The target is a bacterial YdhG-like domain-containing protein.

Target sequence: MNASLIIDDIIANLADWRGIMFASIRRIIHDADSEIIEELKWMGTPVWSHNGIVCLAKAFKDKVKITFPNGASLSDPNKIFNAELGGKQWRAIDIYKDDKINENSLKMLIQSTVNYNSAKLKAGKTKGTIKNKSSK

Starting nanobody, numbered sequentially along the chain: QVQLVESGGGLVQAGGSLRLSCAASGFTHEPDVLAWYRQAPGKEREWVAAIYVKRGVIKYADSVKGRFTISRDNAKNTVYLQMNSLKPEDTAVYYCYVISKGDYWGQGTQVTVSA

All structures and binding outcomes here come from computational prediction, and none has been measured.

Q: What happens when the starting nanobody takes K59→V, S100→D and G102→W together? Its K59, in CDR2, rests against target N13, while S100 and G102 in CDR3 only graze target R27.

A: The combination is predicted to be very harmful, so the starting design remains the current lead. The variant cannot be placed reliably on the target. Shortening K59 may cost the N13 contact, and tryptophan in place of flexible glycine may distort CDR3, but the effects cannot be separated.

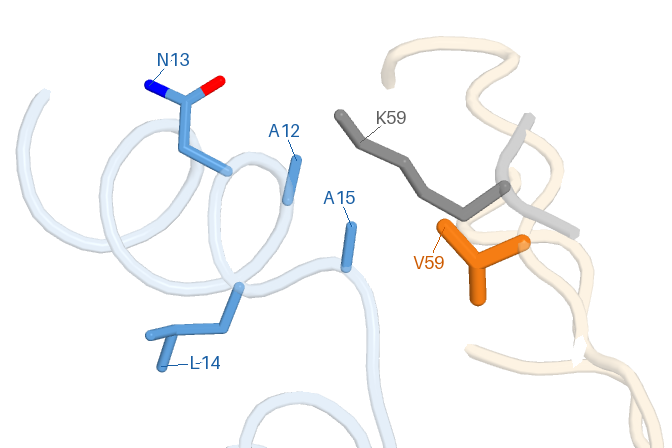
K59→V beside target A12, N13, L14 and A15, with the old side chain gray, the new one orange and target residues blue. The close-ups each come from a single predicted structure, whose polar contacts are dashed; some don't hold up in repeat predictions, and the text doesn't count them.

Q: How does the design fare with K54→R and Y97→F? Binder K54, in CDR2, forms a salt bridge with target D8, and Y97 in CDR3 lies against target I20.

A: Computed binding goes up, and this variant becomes the current lead. R54 keeps the salt bridge and also presses against D8, although it sits near the like charge of target R26. F97 still touches I20, and binder R55 adds close contact with target D9. Arginine's broad, flat tip may suit D8 better than lysine's, though neither mutation is tested alone.

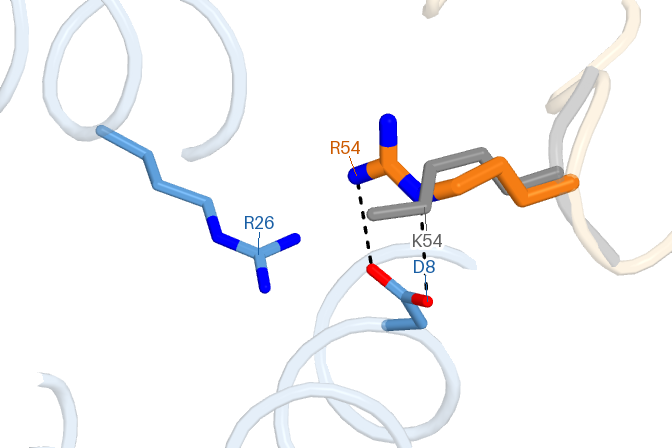
K54→R with target D8 and R26.

Q: What does V57→K do? This CDR2 valine sits against target A12.

A: The modelled interface improves, and K57 is carried forward. The lysine keeps the A12 contact and adds a hydrogen bond to target N13. Its hydrocarbon stem can do the valine's job while its amino group reaches a polar partner, which probably explains the gain.

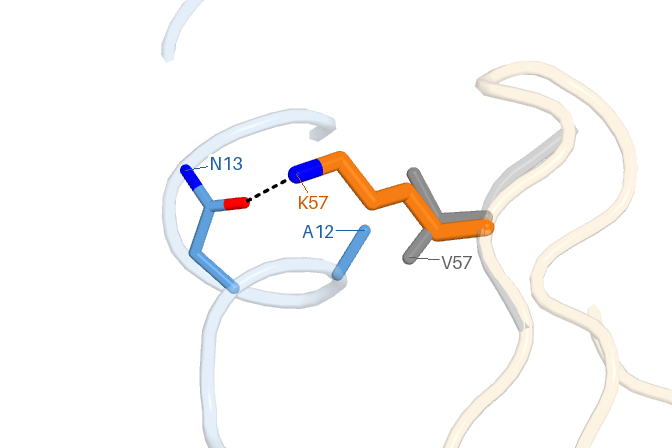
V57→K with target A12 and N13.

Q: What follows from pairing Y52→F with K57→V? Binder Y52, in CDR2, nestles among target I11, A12, G19 and I20 and hydrogen-bonds to the I20 backbone. K57 touches A12 and bonds to N13.

A: The variant comes out behind in the prediction and is set aside. F52 and V57 keep the nonpolar contacts, and binder V33 and A50 now meet I20, but both hydrogen bonds are gone. Their loss is the likely cost. Since valine at 57 has already trailed lysine, the phenylalanine's own share is unclear.

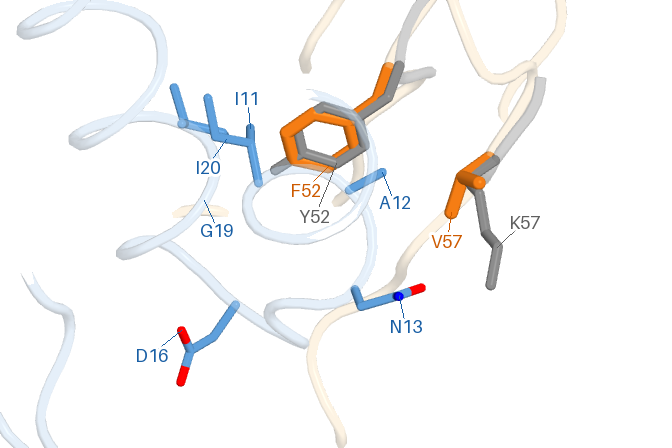
Y52→F and K57→V with target I11, A12, N13, D16, G19 and I20.

Q: How do Y52→L and R54→K affect the current lead? Y52 covers the target patch from I11 to I20, and R54 leans on target D8 and pairs with its charge.

A: Computed binding drops sharply, and neither mutation is kept. No dependable arrangement of the complex emerges. Leucine lacks both the flat ring and the hydroxyl of tyrosine. It is the likelier culprit, since the starting design holds a pose with lysine at 54.

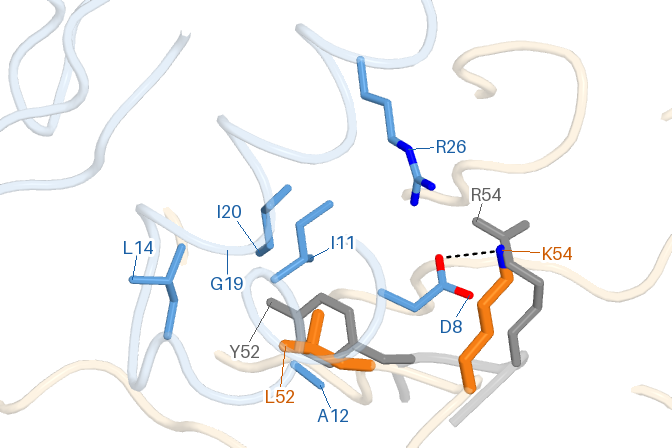
Y52→L and R54→K with target D8, I11, A12, L14, G19, I20 and R26.

Q: What about D32→L, Y52→F and R54→K in one variant? Binder D32, in CDR1, has no lasting target contact, Y52 bonds to the target I20 backbone, and R54 forms its salt bridge with D8.

A: The modelled interface deteriorates badly, leaving the current lead in place. F52 keeps the tyrosine's neighbours but not its hydrogen bond, and K54 touches D8 without a salt bridge while staying near R26. L32 makes no steady contact, and binder K101 gains a backbone hydrogen bond with target R27. Losing two polar anchors may explain the drop, though an indirect effect of L32 is also possible.

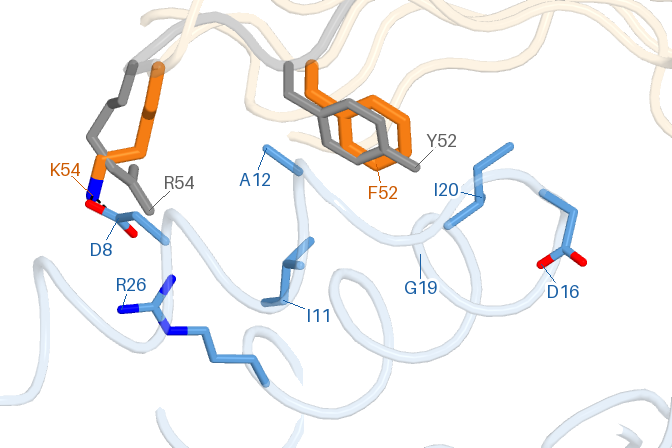
Y52→F and R54→K with target D8, I11, A12, D16, G19, I20 and R26.

Q: What is the effect of I99→E? This CDR3 isoleucine lies across target A23, S24 and R27.

A: It is predicted to be strongly harmful, so I99 stays. The prediction no longer settles on a binding position. Although glutamate could in principle pair with R27, this spot seems to need a nonpolar side chain against the helix, where a carboxylate would be costly to shield from water.

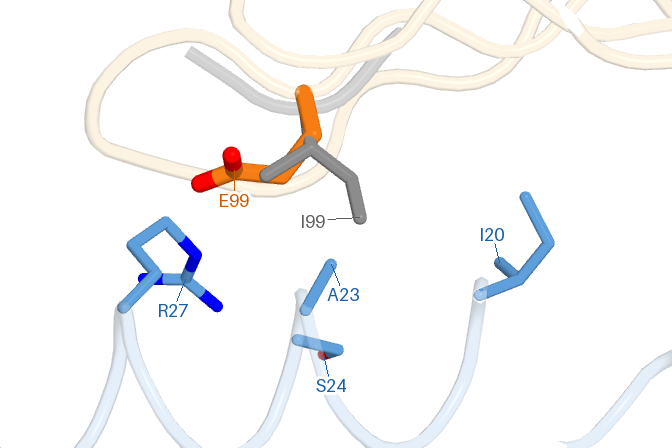
I99→E, laid onto the earlier design's pose, with target I20, A23, S24 and R27.

Q: And Y52→Q by itself? The binder's tyrosine contacts target I11, A12, G19 and I20, including the I20 backbone.

A: This variant falls far behind in the prediction and is dropped. Its placement on the target is too uncertain to assign contacts. Glutamine can form hydrogen bonds, so polarity alone appears insufficient. The rigid ring probably both covers the patch and aims the hydroxyl.

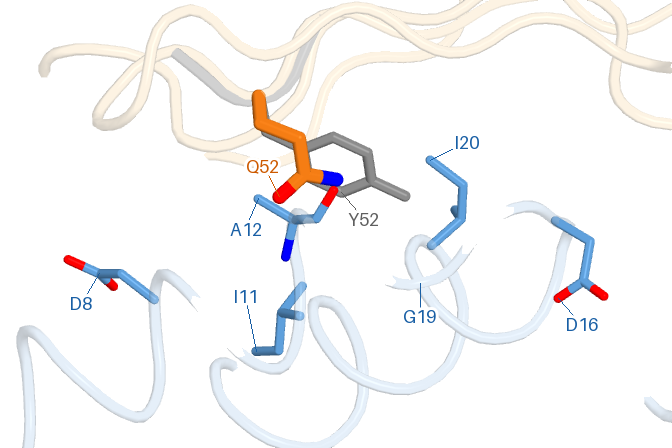
Y52→Q, laid onto the earlier design's pose, with target D8, I11, A12, D16, G19 and I20.

Q: How does CDR3 respond to F97→L, I99→G and D103→V? Binder F97 touches target I20, and I99 spans A23, S24 and R27. D103 hydrogen-bonds to S24 and forms a salt bridge with R27.

A: Computed binding goes down steeply, and the current lead is unchanged. No trustworthy complex is predicted. The mutations remove a ring, a branched nonpolar side chain and a charge at once, plausibly undoing the loop's hold on this helix, but none can be singled out.

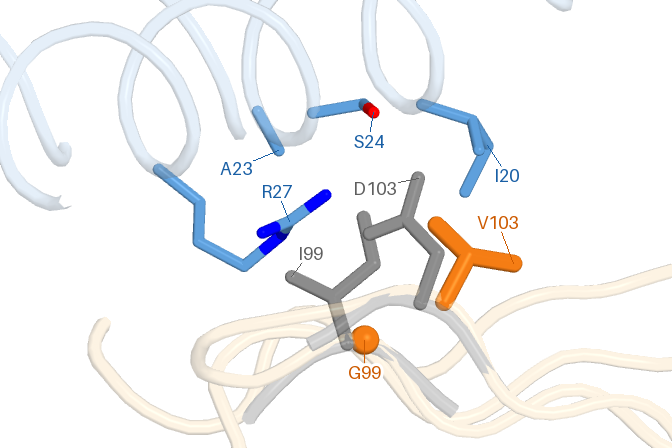
D103→V and I99→G, laid onto the earlier design's pose, with target I20, A23, S24 and R27.

Q: What comes of Y52→R with R54→M? Binder Y52 occupies the patch around target A12 and G19, and R54 pairs with D8.

A: The pair is predicted to be highly harmful and is not carried forward. The nanobody finds no convincing position on the target. Arginine at 52 would bring a charge to a largely nonpolar surface, and methionine at 54 cannot form a salt bridge, so either or both may be responsible.

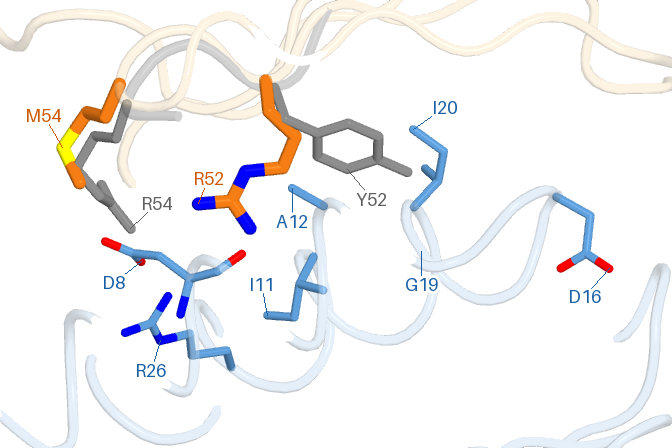
Y52→R and R54→M, laid onto the earlier design's pose, with target D8, I11, A12, D16, G19, I20 and R26.

Q: Where do I58→T, F97→Y and D103→E take the design? Binder I58, in CDR2, has no consistent target contact, F97 meets target I20, and D103 bonds to S24 and R27.

A: The variant comes out ahead in the prediction and becomes the current lead, with all three mutations. E103 keeps the hydrogen bond and salt bridge and now also lies snugly against S24 and R27. Y97 touches I20 as phenylalanine does, and T58 makes no steady contact. Glutamate's extra reach is a plausible source of the gain, but no variant isolates it.

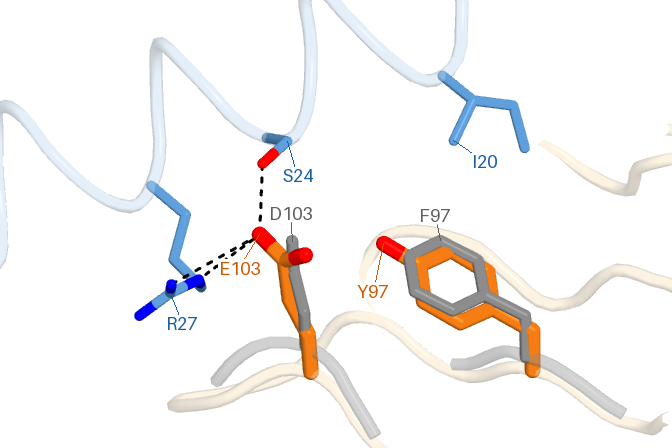
D103→E and F97→Y with target I20, S24 and R27.

Q: What does Y52→R do alone? In the current lead, Y52 sits against target I11, A12 and G19 and hydrogen-bonds to the I20 backbone.

A: Computed binding plunges, so the tyrosine stays. The bound arrangement cannot be predicted with any assurance. With R54 intact this time, arginine at 52 is enough to cause the loss, probably because a flexible, charged chain is a poor substitute for a ring on this patch.

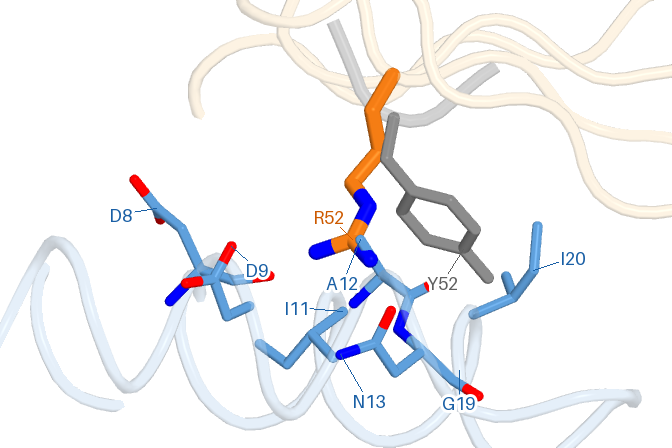
Y52→R, laid onto the earlier design's pose, with target D8, D9, I11, A12, N13, G19 and I20.

Q: How does Y97→T turn out? The binder's tyrosine rests on target I20.

A: The modelled interface deteriorates severely, and Y97 is retained. T97 has no stable contact with the target, and binder E103 loses its close fit against S24. Both tyrosine and phenylalanine reach I20, so threonine is probably too short, and the ring may also help position nearby CDR3 residues.

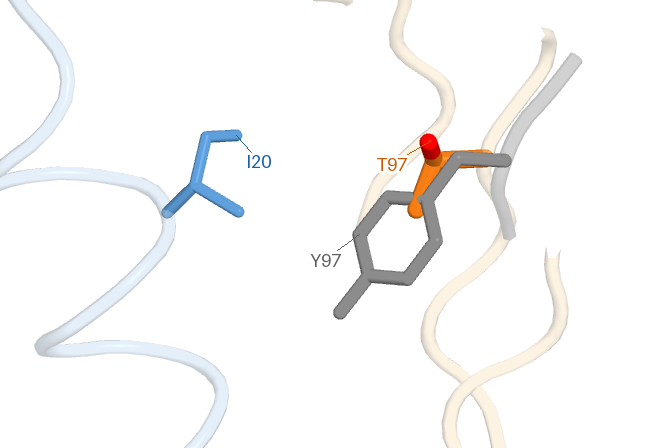
Y97→T with target I20.

Q: What about S100→N? This CDR3 serine only brushes target R27.

A: The mutation is predicted to be harmless but brings no clear gain, so the current lead keeps S100. N100 has no persistent target contact, while binder A50 picks up one with I20. Position 100 seems peripheral enough to accept either small polar residue.

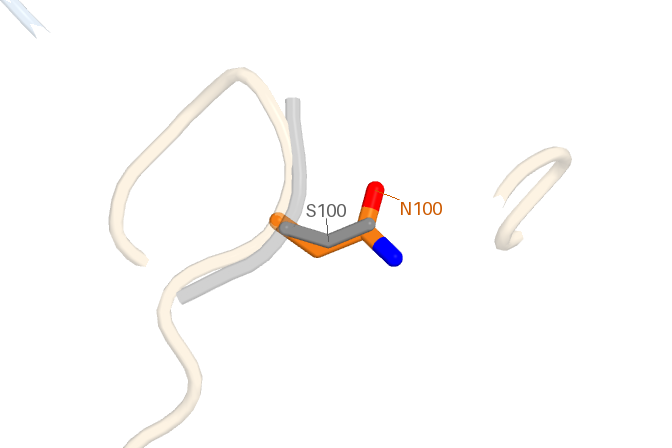
S100→N, with no target residue close enough to be drawn.

Q: What happens with R54→I and K59→S? Binder R54 lies against target D8 and forms a salt bridge with it, and K59 rests on N13.

A: Computed binding goes far down, and both mutations are discarded. I54 only skims D8, and S59 touches target A15 instead of N13. Losing the salt bridge and the N13 contact probably outweighs any relief from removing the positive charge near R26, though the two mutations' shares are unknown.

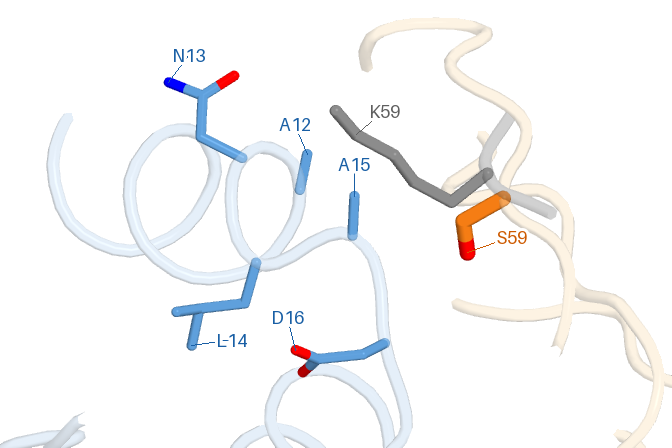
K59→S with target A12, N13, L14, A15 and D16.

The best design overall carries K54→R, V57→K, I58→T and D103→E, with position 97 back at its original tyrosine. It comes out far ahead of the starting nanobody in the prediction, and its interface is modelled with confidence.

Final sequence: QVQLVESGGGLVQAGGSLRLSCAASGFTHEPDVLAWYRQAPGKEREWVAAIYVRRGKTKYADSVKGRFTISRDNAKNTVYLQMNSLKPEDTAVYYCYVISKGEYWGQGTQVTVSA

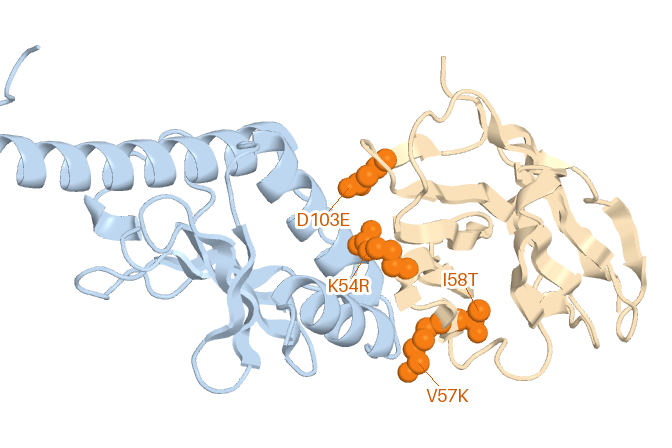
The whole final complex, with the target pale blue, the binder pale orange and the side chains that differ from the start as orange spheres.

For this target, the predictions favor a nonpolar centre flanked by matched charges. At the centre, binder position 52 wants tyrosine, with its ring against target I11, A12 and G19 and a hydrogen bond to the I20 backbone. Position 97 wants an aromatic ring on I20, and position 99 a nonpolar side chain such as isoleucine across A23, S24 and R27. Framework W47, which is never varied, covers target A15, D16 and I20.

On one flank, the predictions favor long, positive side chains in CDR2: R54 and the unvaried R55 pair with target D8 and D9, K57 bonds to N13, and K59 rests against it. On the other, an acidic residue at 103, glutamate in the best design, engages target S24 and R27.

The changes to avoid, by these predictions, are replacing Y52, putting a negative charge at 99 and shrinking 97 to a small polar residue. Variants that strip the charge from 54 or 103, or shorten K59, also fare poorly, though always alongside other mutations.